Nanobody changes against the UPF0102 protein GX429_07605

The target was the UPF0102 protein GX429_07605 from Bacteroidota, possibly a single domain of it: MSAHNDIGNEGEERAQAFLREKGYKIRHTNWRTQKFELDIVAEKDGLLIVVEVKTRSTETFEHPKDAVTPKKIRKIVQATQEYILQNNWQGETRFDIISVIPSGQTFNIEHIEDAFLPPIN

The starting nanobody, numbered sequentially along its chain, was: QVQLQESGGGLVQAGESLRLSCAASGGTSRLIEMGWFRQAPGKEREFVASILVYYDITYAMDFVKGRFTISRDNSKNTLYLQMNSLKPEDTAVYYCAAQTGLSLINLLSTYAYWGQGTQVTVSS

Computed backbone of the complex, before any changes:
């Protein structure tokens, strides 16, 4: 594998490290079937936490939550349903977005919890 | 409190169709997931199908896949179960259920709100 096209892979590795530092237990990374894929599946405090990782270059994108289309959300939820069945998960689930943005010699990480559901007011 | 009321059950012959309805009222804006369960005499209640309210994403168990379709009318806060090609083994009391959490499938213990049930009887 060439290292020069691995910005996305580095972003995912940075997201995993961030989650581990915050006390998340990583269950799977890059979980794939013929139909489905999930970037990170983690757990914390009895929740299954499915994380979509967005790695951006120095060119800006709108808010990270806006980069996940309804079609993509549907695919992630469907993949998670399959994951839950295959792995016999017995709790509730949360969907998060982590955005990893290069900034000079470092990265800015934005973690949006409950990114796929509307606020409960 | 959230209240759920099922209707549409009845006696039909094998091969016929029924459409069950579940009217939801009282605090329904916090509902995240709704589903249908069924219980045949002498058997445990079993999950049939569910829908994520916000995204209209559905799941149905293999034993009804292709025959039953879950759907929801958001404007009427009504959940439906369209049951086609009914078989005698589909005979059961059907229950509507709802919750404010996200369990996606298969977890009776996470559904907090339940209807009274509607009887479906399929004769041979």
């Amino acid at each position: 594998m060439s290292a020069h096209n691995d910005i996305g892979n580095e972003g995912e590795e940075r997201a995993q490290a961030f989650l581990r530092e915050k006390g998340y237990k990583i269950r799977h990374t890059n979980w794939r079937t013929q139909k489905f894929e999930l970037d990170i599946v983690a757990e914390k405090d009895g929740l299954l936490i499915v994380v979509e990782v967005k790695t951006r270059s120095t060119e800006t994108f709108e808010h990270p939550k806006d980069a996940v289309t309804p079609k993509k959300i549907r695919k992630i939820v469907q993949a998670t349903q399959e994951y839950i069945l295959q792995n016999n998960w017995q709790g509730e689930t949360r969907f998060d977005i982590i955005s990893v943005i290069p900034s000079g010699q470092t990265f800015n990480i934005e973690h949006i919890e409950d990114a796929f559901l509307p606020p409960i007011n | 409190q959230v209240q759920l009321q099922e209707s549409g059950g009845g006696l039909v012959q094998a091969g016929e169709s029924l459409r069950l309805s579940c009217a939801a009222s009282g605090g329904t804006s916090r509902l995240i997931e709704m589903g249908w369960f069924r219980q045949a005499p002498g058997k445990e209640r079993e999950f049939v199908a569910s829908i994520l309210v916000y995204y209209d994403i559905t799941y149905a168990m293999d034993f009804v896949k292709g025959r039953f379709t879950i759907s929801r009318d958001n404007s009427k806060n009504t959940l439906y179960l369209q049951m086609n090609s009914l078989k005698p083994e589909d005979t059961a009391v059907y229950y509507c259920a709802a919750q404010t959490g996200l369990s996606l499938i298969n977890l009776l213990s996470t559904y907090a709100y339940w209807g009274q049930g509607t009887q479906v009887t399929v004769s041979s």

All structures and effects on binding here were computed from predictions of the interface, and none was measured.

Round 1. D56E+I105L left predicted binding about the same, and the starting design remained the current lead. The binder's D56, in CDR2, had only grazed the target's R74, while I105, in CDR3, had rested against the target's L85. Both changes were conservative, keeping an acid and a hydrophobic side chain respectively. The variant could not be placed reliably on the target, so its contacts were unknown.

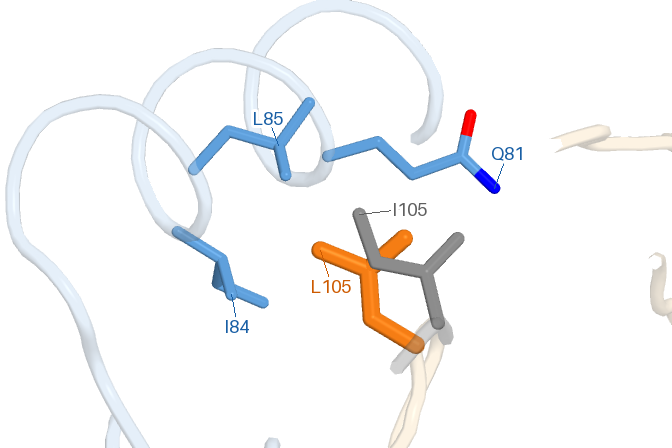
I105L near the target's Q81, I84 and L85, with the old side chain gray, the new one orange and target residues blue. Dashes in these pictures mark polar contacts in a single prediction; some don't hold up in repeat predictions, and the text doesn't count them.

Round 2. With Y55E+L107P, predicted binding was weaker. The binder's Y55, in CDR2, had lain against the target's I73 and F116 and formed hydrogen bonds with R74 and F116, while L107, in CDR3, had touched the target's Q90. No dependable pose emerged. Glutamate may have been a poor substitute for a ring on hydrophobic surface, or proline may have constrained the loop.

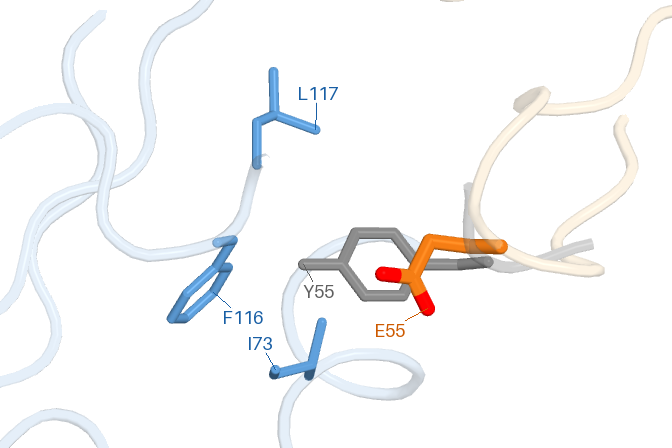
Y55E, overlaid on the earlier pose, with the target's I73, F116 and L117.

Round 3. L102F+N106T came out far ahead in the prediction and became the current lead. In CDR3, L102 had contacted the target's strand residues T93 and F95, with a backbone-to-backbone hydrogen bond to T93. F102 kept all of this and also reached the target's F116 and L117, suggesting that the larger ring filled the hydrophobic patch better. T106 settled against the target's I84, where N106 had made no lasting contact, and the binder's I32 picked up the target's P118. Either change could have contributed.

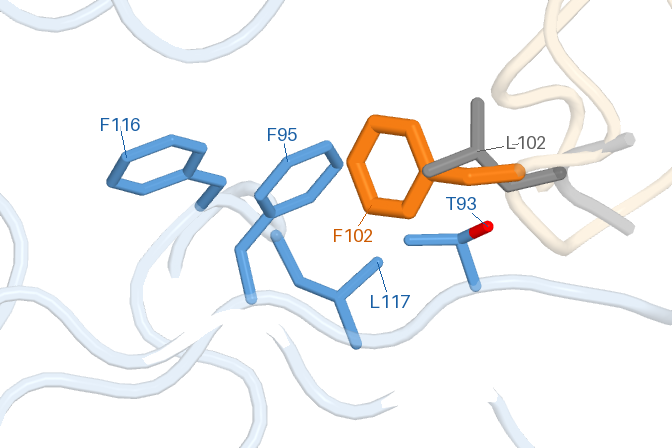
L102F with the target's T93, F95, F116 and L117.

Round 4. Predicted affinity fell sharply with S103L+L104K. Of these CDR3 residues, S103 had merely brushed the target's I84, while L104 had sat against T80, Q81 and I84 on a target helix. The pair added hydrophobic bulk at one position and charge at the next. Without a trustworthy pose, the loss could not be traced to either.

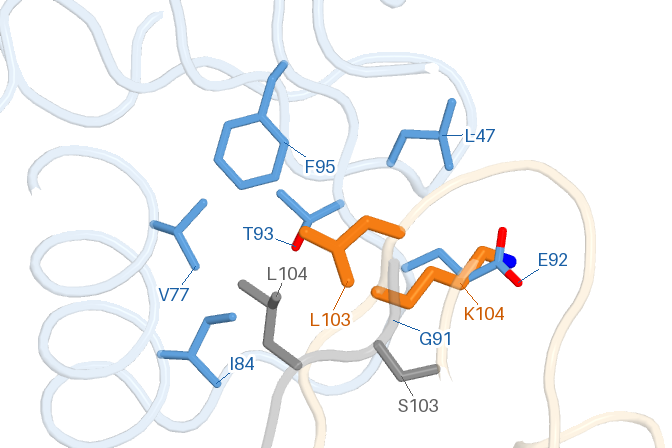
S103L+L104K, overlaid on the earlier pose, with target residues including V77, I84, E92 and F95.

Round 5. Y54K, on its own, made predicted binding much weaker. The binder's Y54, in CDR2, had leaned on the target's P118, and the lysine variant found no convincing pose. Aromatic rings pack well against proline, and a flexible, charged chain probably could not replace that flat surface.

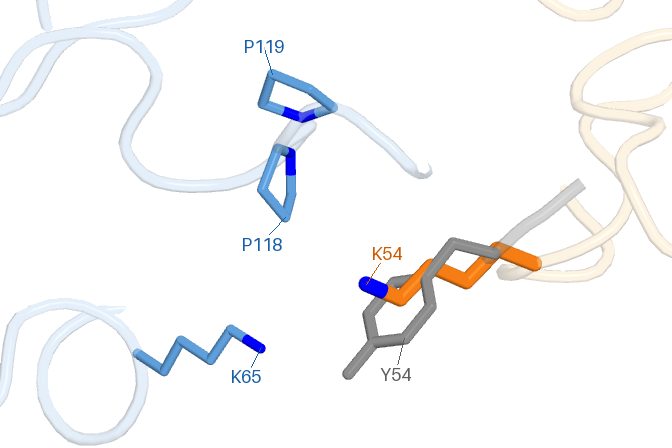
Y54K with the target's K65, P118 and P119.

Round 6. Y59L+F102L came out behind in the prediction. The binder's position 59 touched the target's Q81 as either tyrosine or leucine. Position 102 lost more: leucine retained only the target's F95, giving up T93, F116, L117 and the backbone hydrogen bond. The binder's L104 also lost Q81. This pointed toward the value of the ring at 102, although Y59L may have played a part.

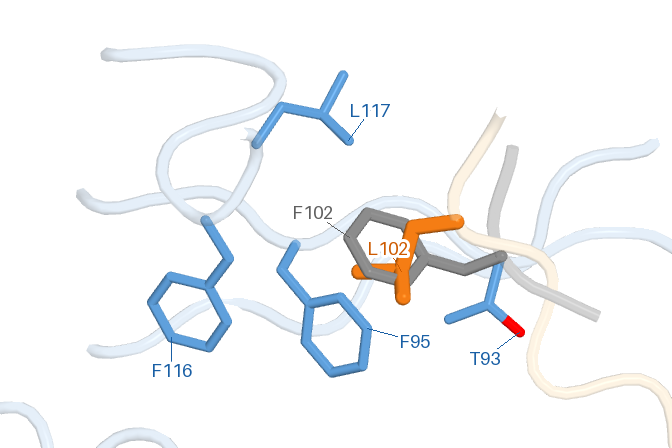
F102L with the target's T93, F95, F116 and L117.

Round 7. Predicted affinity rose with S103R+L104K, which became the current lead. Where serine had hardly reached the target, R103 lay along its G91 and E92, formed a salt bridge with E92 and hydrogen bonded to the backbone of Q90. K104 left the target's T80 and Q81, kept I84, and added L85 and a hydrogen bond to N88. The pose shifted: the binder's E33 gained a hydrogen bond to Q81, Y54 reached P119 and Y55 reached L117. Meanwhile, Y55 and F102 stopped packing against the target's F116, and Y59 left Q81. Round 4 had carried the same lysine, so arginine rather than leucine at 103 separated the two results, plausibly because it suited this polar, acidic loop.

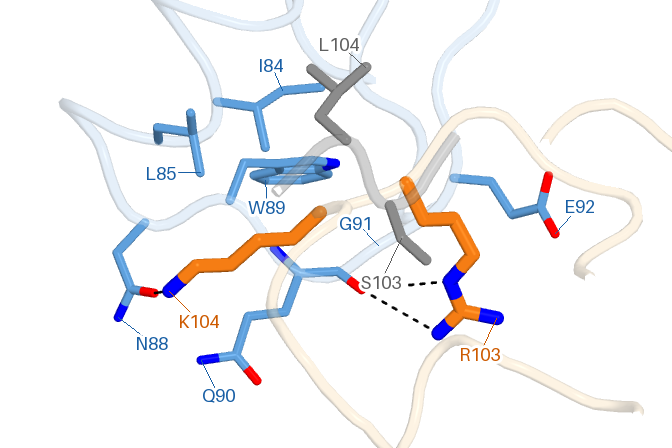
S103R+L104K, with the old binder overlaid on the new pose, beside target residues including I84, N88, Q90 and E92.

Round 8. I32V made essentially no difference to predicted affinity, and the current lead stayed. The binder's I32, in CDR1, had touched the target's P118, whereas the shorter valine held no consistent contact. That contact seemed dispensable, perhaps because the binder's Y54 also covered the proline.

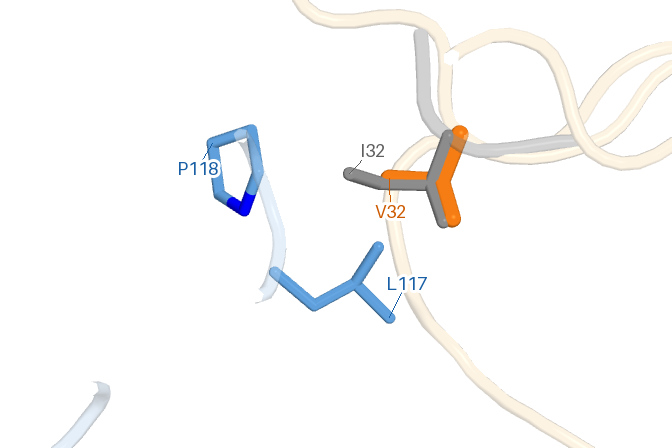
I32V with the target's L117 and P118.

Round 9. L52F+G101L fell far behind in the prediction. In CDR2, F52 pressed against the target's V77 and L117, which L52 had only skimmed. In CDR3, L101 barely reached the target's E92, just like the glycine. Elsewhere, the binder's Y54 lost P119, and both Y55 and F102 lost L117. The new ring may have crowded out its neighbors, or losing glycine may have strained CDR3.

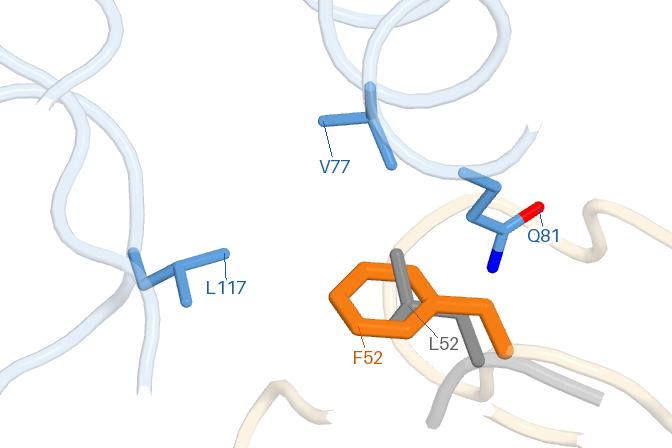
L52F with the target's V77, Q81 and L117.

Round 10. Predicted binding was far weaker with F102L+R103A. In the current lead, F102 touched the target's V77, T80, Q81, I84, T93, F95 and L117, bridging helix and strand. Leucine kept the hydrogen bonds to T93 but lost V77, Q81 and L117. A103 made only glancing contacts, with neither the salt bridge to the target's E92 nor the hydrogen bond to Q90. Both side chains had shrunk, and both losses probably mattered.

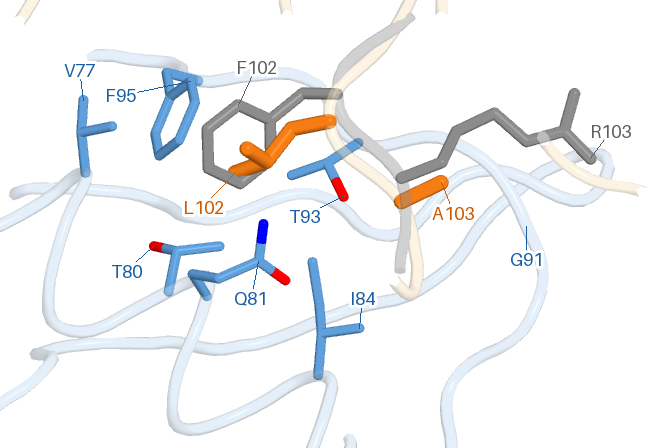
F102L+R103A with the target's V77, T80, Q81, I84, G91, T93 and F95.

Round 11. Y55Q+R103K brought a steep fall in predicted affinity and left the pose uncertain. The binder's Y55 had covered the target's I73, R74, L117 and P119 and hydrogen bonded to the backbone of F116. Glutamine offered polarity without the ring. At 103, lysine kept the charge but lacked arginine's broad, multi-donor tip for the target's Q90 and E92. Either loss could have been responsible.

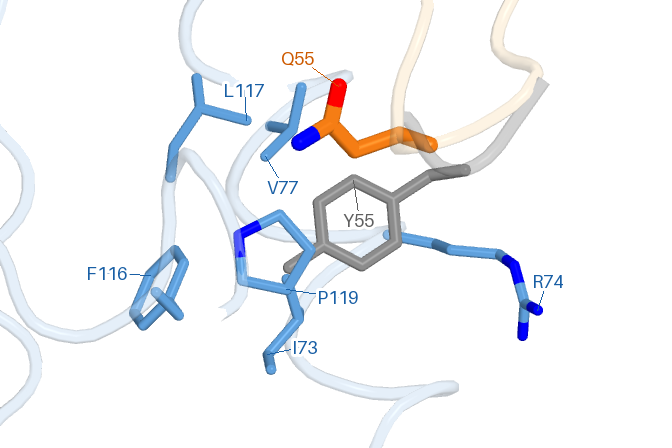
Y55Q, overlaid on the earlier pose, with the target's I73, R74, V77, F116, L117 and P119.

Round 12. F102T+L107T finished well behind in the prediction, with no reliable placement. Threonine was likely too small and polar to span the target's helix and F95 as F102 had, consistent with the setbacks when leucine replaced that ring. The binder's L107, which had rested on the target's Q90, was shortened too, so the effects could not be separated.

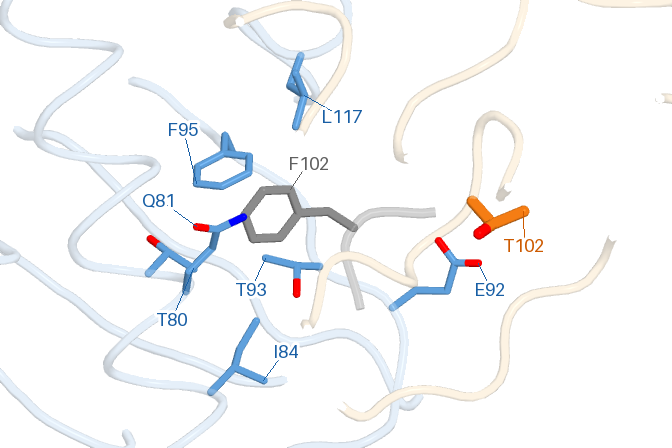
F102T, overlaid on the earlier pose, with target residues including T80, I84, T93, F95 and L117.

Round 13. Under Y59E+I105L, predicted binding became much weaker and no clear pose was found. The binder's Y59 had lain on the target's L85, while I105 had only brushed Q81 and L85. Putting a charge against that leucine seemed the likelier problem, since I105L had been part of a neutral pair in round 1, albeit on a different lead.

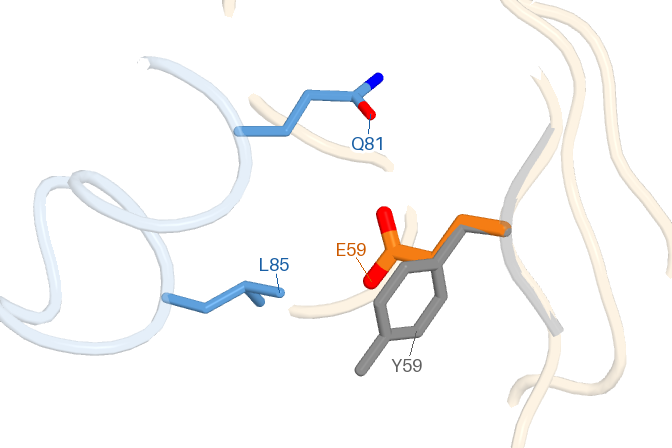
Y59E, overlaid on the earlier pose, with the target's Q81 and L85.

Round 14. Predicted affinity dropped heavily with T106I+L107I. The binder's T106 had lightly touched the target's L85, and L107 had packed against Q90. The changes removed a hydroxyl at 106 and moved a branch closer to the backbone at 107, which might have disturbed the shape of CDR3. The variant lacked a credible pose, and the earlier contacts did not explain so large a loss.

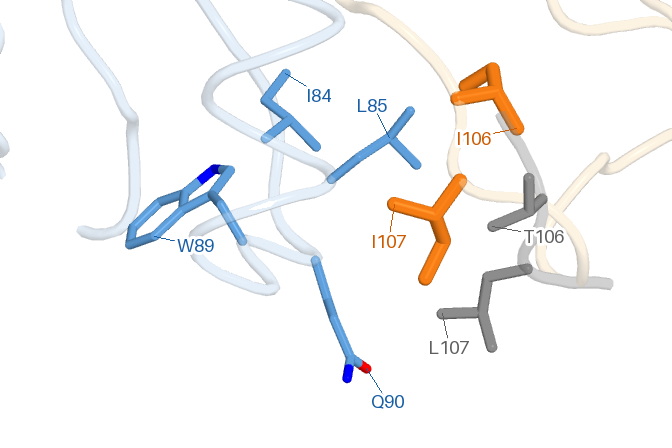
T106I+L107I, overlaid on the earlier pose, with the target's I84, L85, W89 and Q90.

Round 15. K104T+I105Y came out a long way behind in the prediction, and the nanobody docked differently. T104 abandoned lysine's contacts with the target's I84, L85 and N88 for its L47, E92 and T93, hydrogen bonding to E92. Y105, replacing a marginal isoleucine contact, paired with the backbone of the target's T93, packed against F95, F116 and L117, and hydrogen bonded to the backbone of F116. The new ring apparently took over much of the site used by the binder's F102, in a less favorable arrangement.

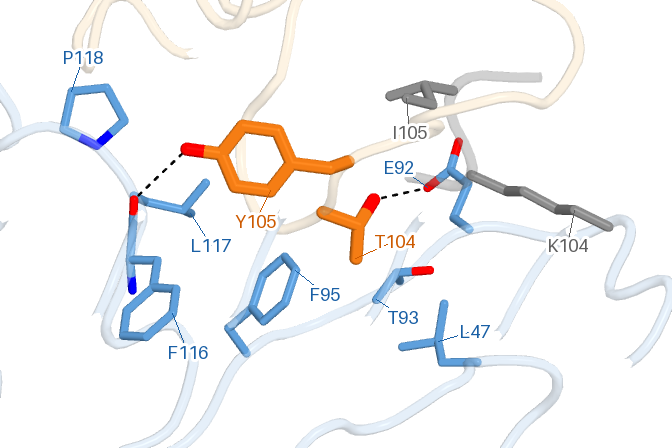
K104T+I105Y, with the old binder overlaid on the new pose, beside target residues including E92, T93, F95 and F116.

Round 16. I57V alone made predicted binding stronger and became the current lead. This CDR2 position contacted the target's R74, V77 and Q78 both before and after, so the contacts did not explain the gain. With one carbon fewer, valine may simply have fitted more comfortably against the helix.

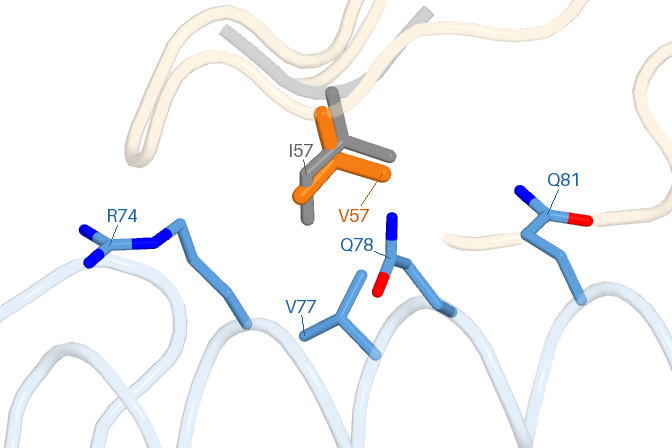
I57V with the target's R74, V77, Q78 and Q81.

Round 17. D56G+I105M lowered predicted affinity greatly, and the pose could not be established. The binder's D56 had held no stable target contact, and I105 had just grazed the target's Q81, so lost contacts offered little explanation. Glycine might have loosened CDR2, or methionine might have altered the packing of CDR3.

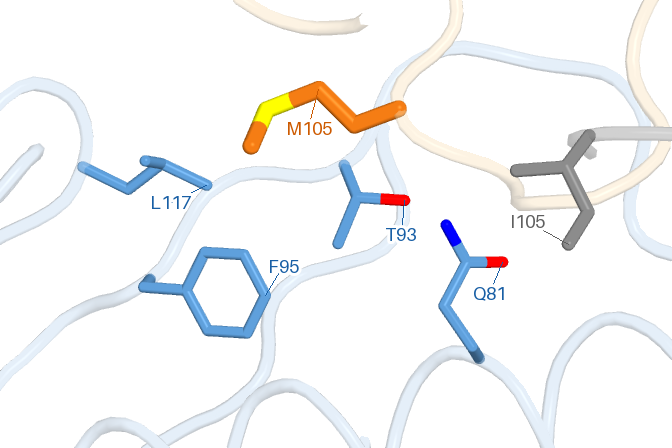
I105M, overlaid on the earlier pose, with the target's Q81, T93, F95 and L117.

The best design overall came from round 16 and carried I57V+L102F+S103R+L104K+N106T. Its predicted binding was far stronger than that of the start, and its interface was modelled with confidence.

The final sequence was: QVQLQESGGGLVQAGESLRLSCAASGGTSRLIEMGWFRQAPGKEREFVASILVYYDVTYAMDFVKGRFTISRDNSKNTLYLQMNSLKPEDTAVYYCAAQTGFRKITLLSTYAYWGQGTQVTVSS

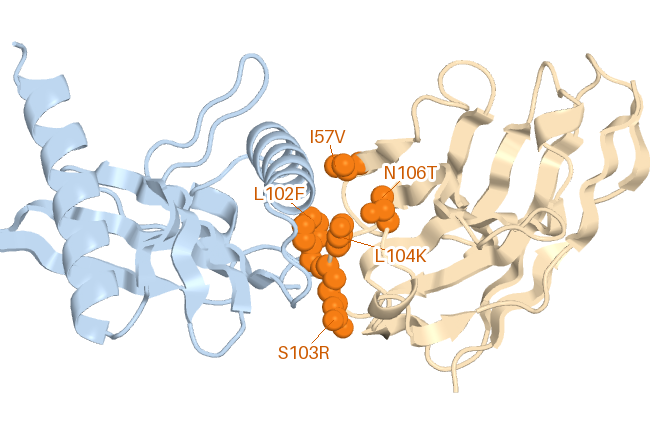
The final complex, with the target pale blue, the binder pale orange and side chains differing from the start shown as orange spheres.

The predictions favored a binder built around three aromatic residues. F102 filled the space between the target's helix, from V77 to I84, and its F95 and L117, while pairing with the backbone of T93. Y54 covered the target's L117, P118 and P119. Y55 lay across the target's I73, R74, L117 and P119 and hydrogen bonded to the backbone of F116. Beside these rings, modest aliphatic side chains were preferred: L52 against the target's V77 and L117, and V57 against R74, V77 and Q78.

At the polar edge, the predictions favored long, basic side chains. R103 hydrogen bonded to the backbone of the target's Q90 and lay along G91 and E92, although its salt bridge was not seen in the final model. K104 crossed the target's I84 and L85 to reach N88. The binder's E33 hydrogen bonded to the target's Q81, Y59 and T106 covered L85, and L107 met Q90.

The clearest things to avoid, by prediction, were lysine at binder position 54 and leucine in place of arginine at 103. Paired changes also argued, less directly, against shrinking F102, replacing Y55 with a polar residue, putting an acid at 59, or adding rings at 52 or 105 that might compete with those already in place.